Student: The target is the transcriptional antiterminator Rof, from the Bacteroidota/Chlorobiota group: MTDYTPIACDFHDRLESWAVRREAVEVLWRAPEAEHAARTTIEDVFAKDGADWVRLGTGETVRADALVSVGGVPLAKAC

The starting antibody Fv, with heavy (HC) and light (LC) chains each numbered sequentially, is: VH: EVQLVQSGAEVKKPGASVKVSCKASGYTLTDYAVHWVRQAPGQGLEWIGGINLKYEALIYRRKFQGRVTMTADTSTSTVYMELSSLRSEDTAVYYCAREENGGLDYWGQGTLVTVSS VL: DVQVTQSPSSLSASVGDRVTITCRSSQSNHPYLNEPTISWYLHKPGKAPQLLIYEATNRASGVPDRFSGSGSGTDFTLTISSLQPEDFATYYCMQNQFGVLTFGQGTKVEIK

This is the structural model for those sequences.
């Protein structure tokens, strides 16, 4: 959980809107060994241990600052 | 019965490309991810990347990013892996394998790719 | 950076021996809340690898019950309770973190 960079409030609101709509969108995120792309739903957005988390329809829960873009909207950092 | 059948052995020169096919039968290709794994002589197993058509998902191991392309043809139930700019260290047996429950439950027979001058 | 380290790298054993192979994941800076899954494979020269254990503890279809998996977190174990002649092979663990696969370096089990 160290090194988390908070996301912008309006981007967080977009994530919650996508979670309510439950429509599949393009999600890009990065991990140390790979960059990921998938078309999937946003299942949940929540806070834990000082970070925001996004649960994807593909099954993983990804820390929000690892996102590159969701639904074509680039990640916006710092509220 | 689930089967993955790969294309035959290839001999290539450095700098060339190779495209290996993996034809799936006995299941619906779009329901499961397919991964490519290789083993160079005297080495262990090395993951290259994966494709999951259900999610339009592609994941390439960073080492191969820019040299590997994975595609599929659902009408023939076939996935492909193309590796470009071949080097002698790319000599290996290349496997395709289906993922279920986090494990690779069915494997192709392997395709030997030899890169030599 | 994910590393998956098996121990030992090789071992010699006799038919009937109990064999234990361990698998340890080194994890840093990954963005996932979920735990990865671990699976175990048997590999003989000239053949494709064979899945033995998935999700750390579940035997794959057709795998004899002398093979068992255990562990959680970062430390996992494959046990062969009574080694048979067909079990002399190289064994791999594999971590699957949501489509990113990492193999251990392998453990060669040889006839003593």
């Amino acid at each position: 959980m160290t090194d988390y960079t908070p996301i912008a409030c309006d981007f967080h609101d977009r994530l919650e809107s996508w979670a309510v709509r439950r429509e599949a969108v393009e999600v890009l995120w990065r991990a140390p060994e790979a960059e990921h792309a998938a078309r999937t739903t946003i299942e949940d957005v929540f806070a834990k241990d000082g970070a925001d988390w996004v649960r994807l329809g593909t099954g993983e829960t990804v820390r929000a600052d690892a996102l590159v873009s969701v639904g074509g909207v680039p990640l916006a950092k710092a509220c | 019965e689930v089967q993955l059948v790969q294309s035959g052995a290839e001999v290539k020169k450095p700098g060339a490309s190779v495209k290996v096919s993996c034809k799936a039968s006995g299941y619906t290709l779009t329901d499961y991810a397919v991964h490519w794994v290789r083993q160079a002589p005297g080495q262990g197993l090395e993951w290259i990347g994966g494709i999951n058509l259900k999610y339009e998902a592609l994941i390439y191991r960073r080492k191969f990013q820019g040299r590997v392309t994975m595609t599929a043809d659902t009408s023939t139930s076939t996935v492909y892996m193309e590796l470009s700019s071949l080097r002698s260290e790319d000599t290996a047996v290349y496997y395709c394998a289906r993922e279920e429950n986090g494990g690779l439950d069915y494997w192709g027979q392997g395709t030997l790719v030899t890169v030599s001058s | 950076d994910v590393q998956v380290t098996q121990s030992p790298s090789s071992l010699s054993a006799s038919v009937g021996d109990r064999v234990t192979i361990t698998c340890r994941s080194s994890q840093s800076n990954h963005p996932y809340l979920n735990e990865p899954t671990i699976s175990w494979y048997l590999h003989k020269p000239g053949k494709a690898p064979q899945l033995l254990i998935y999700e750390a503890t579940n035997r794959a279809s057709g795998v004899p019950d002398r093979f068992s998996g255990s562990g959680s977190g970062t430390d996992f174990t494959l046990t062969i309770s009574s080694l048979q002649p067909e079990d002399f092979a190289t064994y791999y663990c594999m971590q699957n973190q949501f489509g990113v696969l990492t193999f251990g370096q392998g453990t060669k089990v040889e006839i003593k």

Tutor: Every structure and outcome here is a model's prediction, and none comes from an experiment.

Student: The first trial swaps Y to K at position 32 of the LC, in CDR-L1. The tyrosine hydrogen-bonds to target W29 and H36 and rests against A31, E60 and V62. What happens?

Tutor: It underperforms the start in silico, and the model cannot place the antibody reliably. A flexible, charged lysine probably cannot replace a ring that offers both a broad face and a hydroxyl.

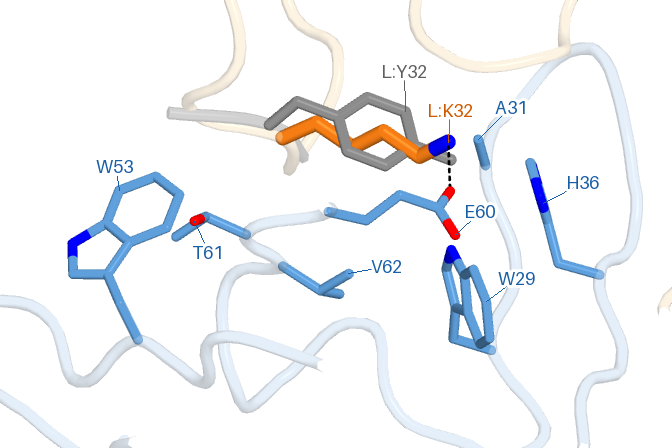
LC Y to K at position 32 near target W29, H36 and E60, with the old side chain gray, the new one orange and target residues blue. Dashes in these pictures mark polar contacts in a single prediction; the text follows the consensus of the predictions, so the two can differ.

Student: LC P31 nestles against target A31 and A66, with a backbone hydrogen bond to R63. What about P to G at position 31?

Tutor: That comes out far behind in the prediction, with no dependable pose. Glycine likely both loosens the loop and removes a nonpolar contact.

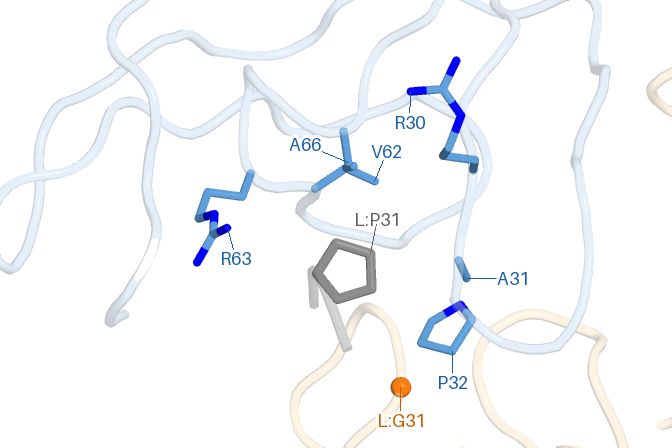
LC P to G at position 31, overlaid on the earlier design's pose, with target A31, R63 and A66.

Student: LC N29 only grazes target P32. How does N to Q at position 29 fare?

Tutor: The swap is predicted to be harmless, without benefit. Glutamine brushes target M1 instead, apparently trading one marginal contact for another.

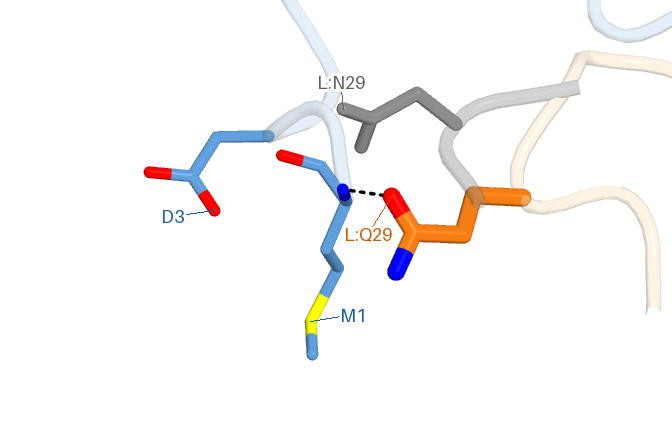
LC N to Q at position 29, with target M1 and D3.

Student: And a much larger residue there, LC N to W at position 29?

Tutor: It comes out level, so the start remains the running best. Tryptophan lies against target T2 and P32, but extra contact at this spot seems to count for little.

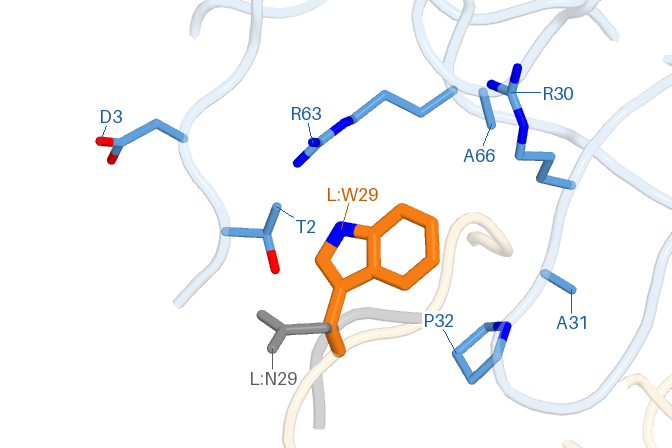
LC N to W at position 29, beside target T2 and P32.

Student: Back at the LC proline beside target A31 and A66, what does P to D at position 31 do?

Tutor: The design is less likely to bind, by the model, and its placement is uncertain. A charged carboxylate is probably a poor neighbor for those alanines.

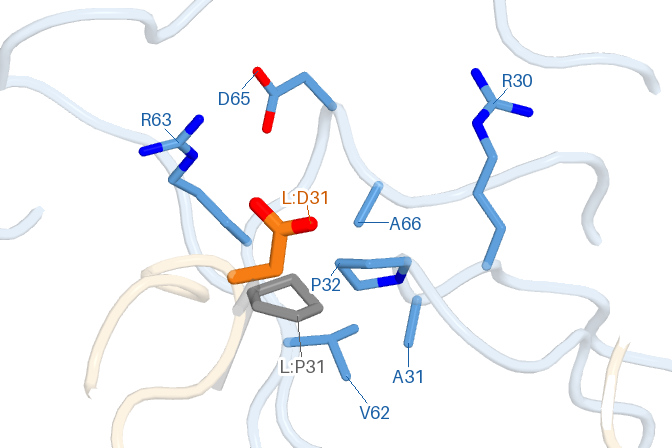
LC P to D at position 31, with target A31, D65 and A66.

Student: In CDR-H2, HC Y55 leans on target T58, and its backbone hydrogen-bonds to that of R39. What follows from Y to M at position 55?

Tutor: It performs about the same in silico and is not kept. Methionine only skims target A38, R39 and T58, and LC Y32 loses its bond to target W29. HC E56 takes over the backbone bond to R39, which may help compensate.

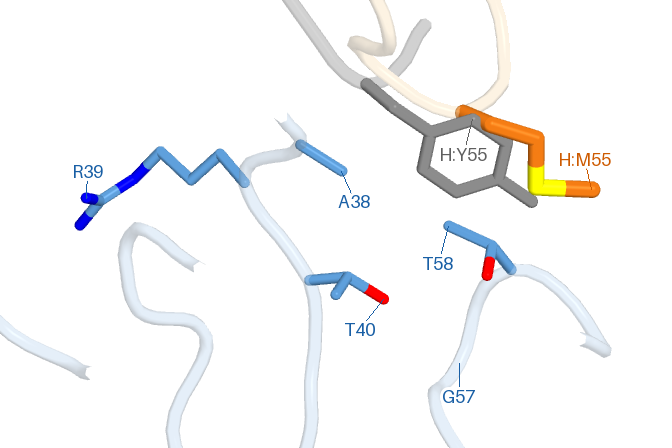
HC Y to M at position 55, near target A38, R39 and T58.

Student: LC V100, in CDR-L3, touches target A34. How about V to P at position 100?

Tutor: This is predicted to be very harmful, and no trustworthy complex emerges. Proline restricts the backbone and lacks an amide hydrogen, so it may distort the loop well beyond that small contact.

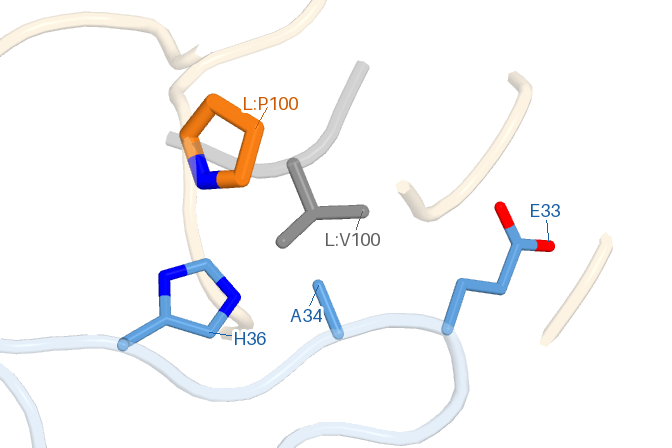
LC V to P at position 100, with target E33, A34 and H36.

Student: LC L33 sits among target F46, K48, W53 and T61, sharing a backbone hydrogen bond with T61. What does L to V at position 33 give?

Tutor: It is expected to reduce affinity, and the pose becomes doubtful. Valine is still hydrophobic, but is probably too short to reach across this partly aromatic patch.

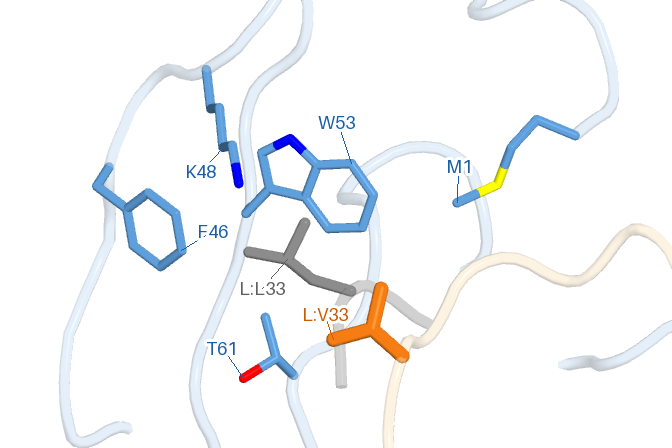
LC L to V at position 33, with target F46, K48, W53 and T61.

Student: Next is LC P to L at position 31, replacing the proline that meets target A31 and A66. Where does it land?

Tutor: Level with the start in the prediction. Leucine keeps the backbone bond to target R63 and the contact with A66. Taken with glycine and aspartate, this suggests that a nonpolar side chain matters more than the proline ring itself.

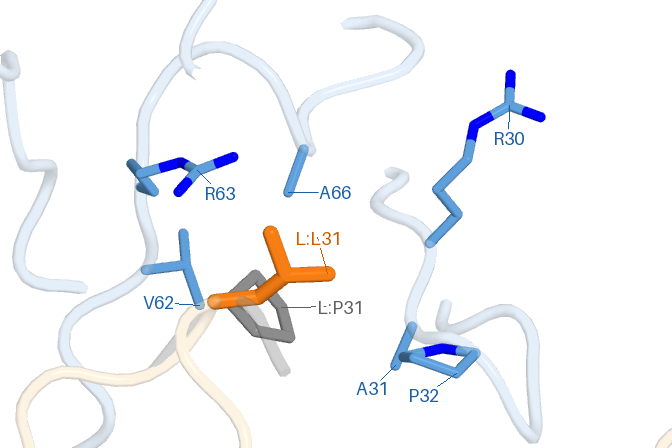
LC P to L at position 31, near target A31, R63 and A66.

Student: And LC L to W at position 33, where leucine lies against target F46 and W53?

Tutor: The design is about as likely to bind, by the model, so the start stays. Tryptophan preserves leucine's contacts, although LC Y32 loses its bond to target W29 and its contact with V62. The patch seems to tolerate added bulk better than lost reach.

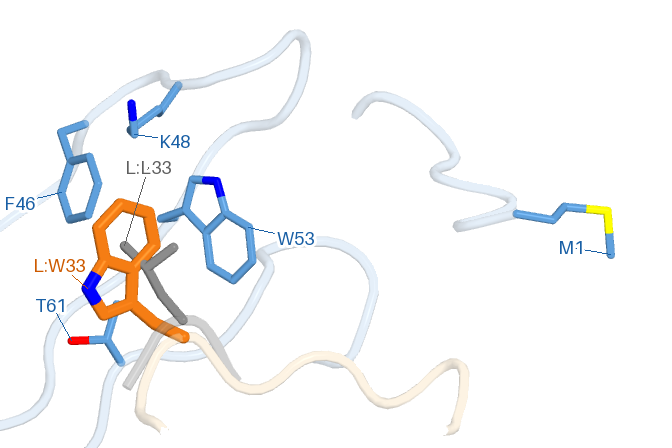
LC L to W at position 33, among target F46, K48, W53 and T61.

Student: LC H30, in CDR-L1, makes only glancing contact with target P32. What about H to E at position 30?

Tutor: It comes out far ahead in the prediction and becomes the running best. Glutamate lies against target M1 and T2, hydrogen-bonds to the backbone and side chain of T2, and forms a salt bridge with R63. LC Y32 also settles against target W29, while LC F98 leaves target G59. The gain likely comes from turning a nearly idle position into a polar anchor for the target's N-terminus.

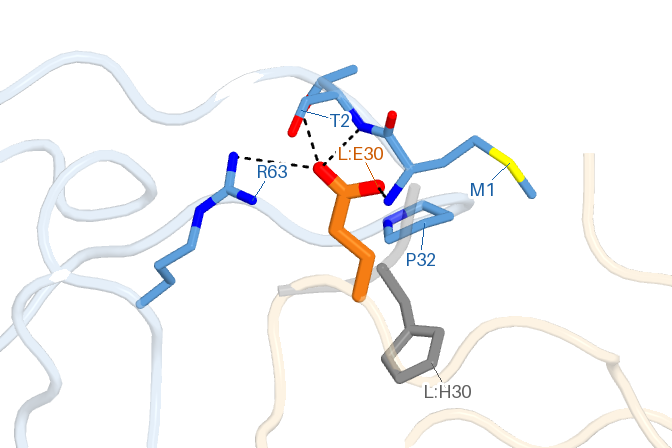
LC H to E at position 30, with target M1, T2, P32 and R63.

Student: With LC E30 carried forward, the next swap is HC Y to H at position 55, where tyrosine meets target R39 and T58. What is the result?

Tutor: It underperforms the running best in silico. Histidine retains the R39 backbone bond and the T58 contact, so the local contacts do not explain the drop. Its smaller, more polar ring may contribute, as may a bond lost between LC N34 and target G59.

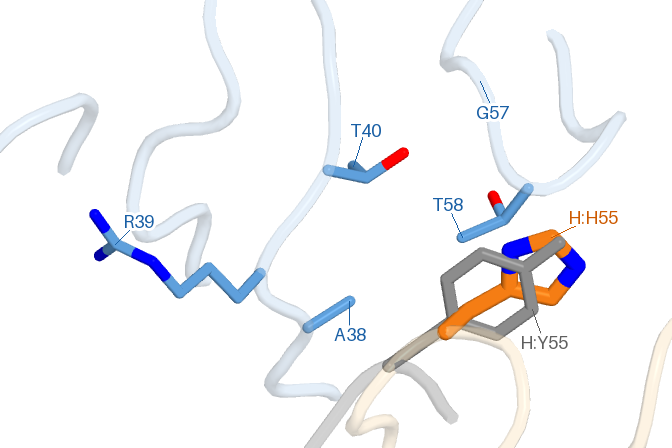
HC Y to H at position 55, beside target R39, G57 and T58.

Student: HC A57, in CDR-H2, touches target A38. How does A to M at position 57 do?

Tutor: It is predicted to be helpful and joins the running best. Methionine still touches A38, while HC Y55 gains contact with target G57 and a hydrogen bond to its backbone. HC R62 gives up bonds to target A31 and E33, and LC Y32 loses touch with A31. Any benefit may thus come indirectly, from how the loop sits.

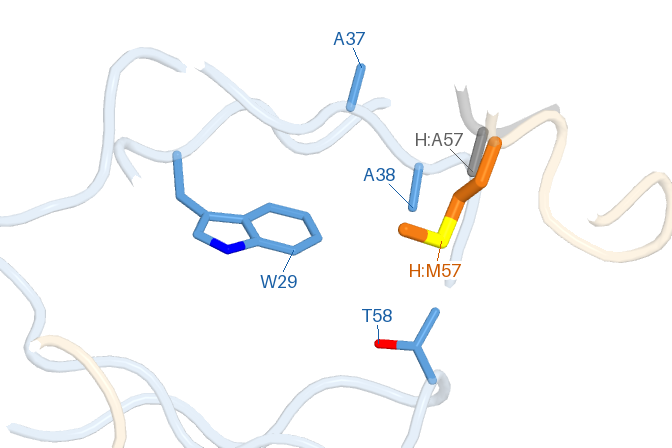
HC A to M at position 57, with target W29, A38 and T58.

Student: LC N34, in CDR-L1, hydrogen-bonds to the backbone of target G59 and T61 and rests on E60. What happens with N to D at position 34?

Tutor: The swap is expected to enhance affinity, so it is carried forward with LC E30 and HC M57. Yet aspartate loses those bonds and merely brushes T61. The contacts do not account for this gain.

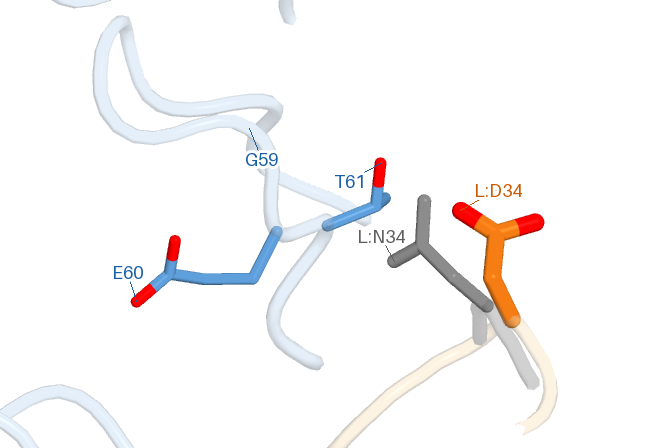
LC N to D at position 34, near target G59, E60 and T61.

Student: HC M57 now touches target W29 as well as A38. What if it goes back, M to A at position 57?

Tutor: That comes out about even in the prediction, and the running best keeps methionine. Alanine holds on to A38, HC Y55 loses its grip on target G57, and HC R62 bonds to the backbone of target A31, E33 and A34. These arrangements seem to balance here, so methionine's earlier advantage may depend on the surrounding sequence.

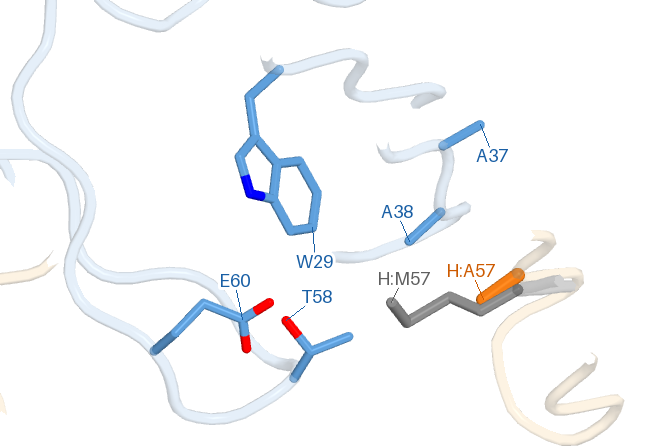
HC M to A at position 57, with target W29, A37 and A38.

Student: In the running best, HC Y55 lies against target T40, G57 and T58 and bonds to the backbone of R39 and G57. What about Y to Q at position 55?

Tutor: The design is far less likely to bind, by the model. Glutamine keeps only the T58 contact, while HC M57 loses target A38 and LC E30 no longer rests on target M1. Since histidine also falls behind but methionine is tolerated in the starting design, the position probably favors a large, mostly nonpolar side chain.

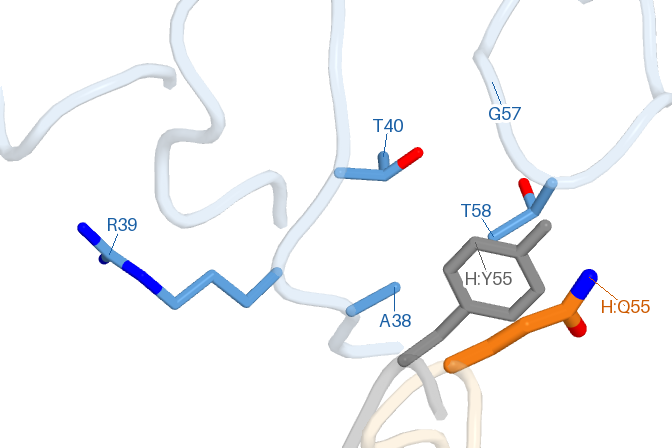
HC Y to Q at position 55, with target R39, T40, G57 and T58.

Student: LC L33 still contacts target F46, K48, W53 and T61. How does L to F at position 33 compare?

Tutor: It is predicted to be harmless but brings no gain, so leucine stays. Phenylalanine makes the same contacts, including the backbone bond to T61. As with tryptophan, a hydrophobic side chain with at least leucine's reach appears sufficient.

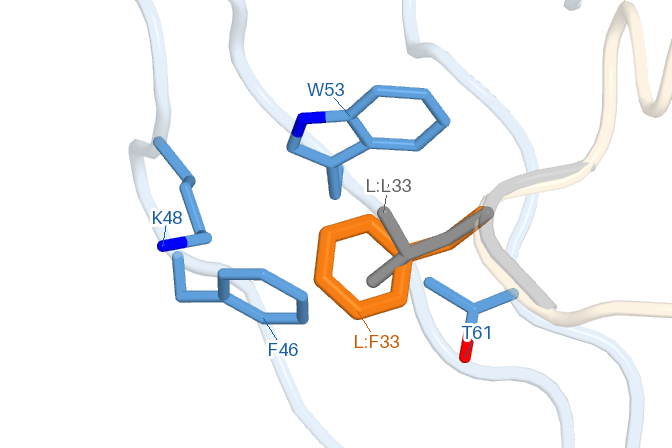
LC L to F at position 33, beside target F46, K48, W53 and T61.

Student: LC F98, in CDR-L3, leans against target E60. What does F to N at position 98 do?

Tutor: It underperforms in silico and is not kept. Asparagine still touches E60 and adds a hydrogen bond to it, but the HC contacts shift: L58 gains a backbone bond to target A37, while Y55 loses target G57 and M57 loses target W29. A new hydrogen bond, which must compete with water, may not repay the loss of a broad aromatic surface.

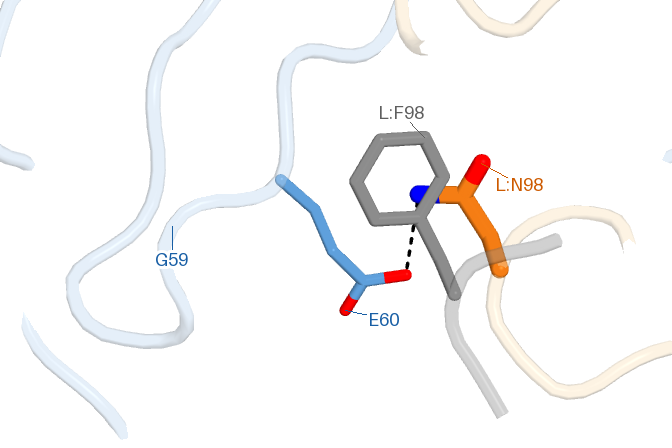
LC F to N at position 98, with target G59 and E60.

Student: Which design ranks highest overall?

Tutor: The one combining LC H to E at position 30, HC A to M at position 57 and LC N to D at position 34. It far outperforms the start in silico, and its interface is predicted with confidence. Its sequence is: VH: EVQLVQSGAEVKKPGASVKVSCKASGYTLTDYAVHWVRQAPGQGLEWIGGINLKYEMLIYRRKFQGRVTMTADTSTSTVYMELSSLRSEDTAVYYCAREENGGLDYWGQGTLVTVSS VL: DVQVTQSPSSLSASVGDRVTITCRSSQSNEPYLDEPTISWYLHKPGKAPQLLIYEATNRASGVPDRFSGSGSGTDFTLTISSLQPEDFATYYCMQNQFGVLTFGQGTKVEIK

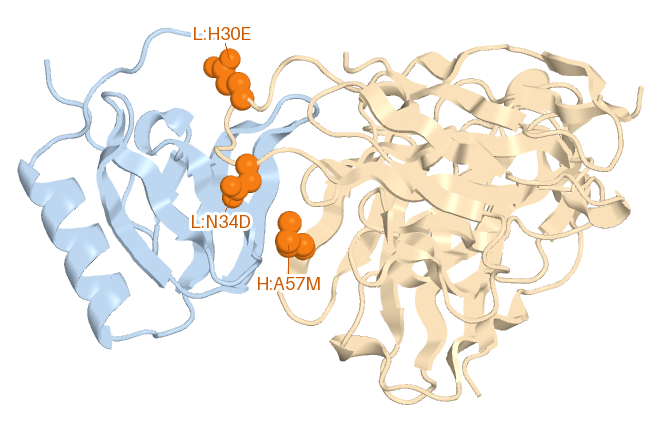
The whole final complex, with the target pale blue, the binder pale orange and the side chains that differ from the start as orange spheres.

Student: What does this target want from a binder?

Tutor: The predictions favor an interface built around CDR-L1. Glutamate at LC 30 gives the largest gain and engages target M1 and T2. Its salt bridge to R63 is absent from the final complex, so the N-terminal hydrogen bonds look like the more lasting feature. LC 31 suits a nonpolar residue, proline or leucine, beside target A66. LC 32 favors tyrosine over lysine against target W29, E60 and V62, and LC 33 takes leucine or a larger aromatic against target F46 and W53. Aspartate is preferred to asparagine at LC 34, for unclear reasons, while LC 29 seems indifferent to the swaps tried.

Outside that loop, the predictions favor a large, mostly nonpolar residue such as tyrosine at HC 55, near target R39 and T58, and phenylalanine at LC 98 against target E60. HC 57 accepts methionine or alanine in the final setting.

The swaps to avoid, by the model, are glycine or aspartate at LC 31, lysine at LC 32, valine at LC 33, asparagine at LC 98, proline at LC 100, and histidine or glutamine at HC 55. Most of these shrink a nonpolar contact surface or make it more polar, so the predictions favor preserving those surfaces while adding a polar anchor at the target's N-terminus.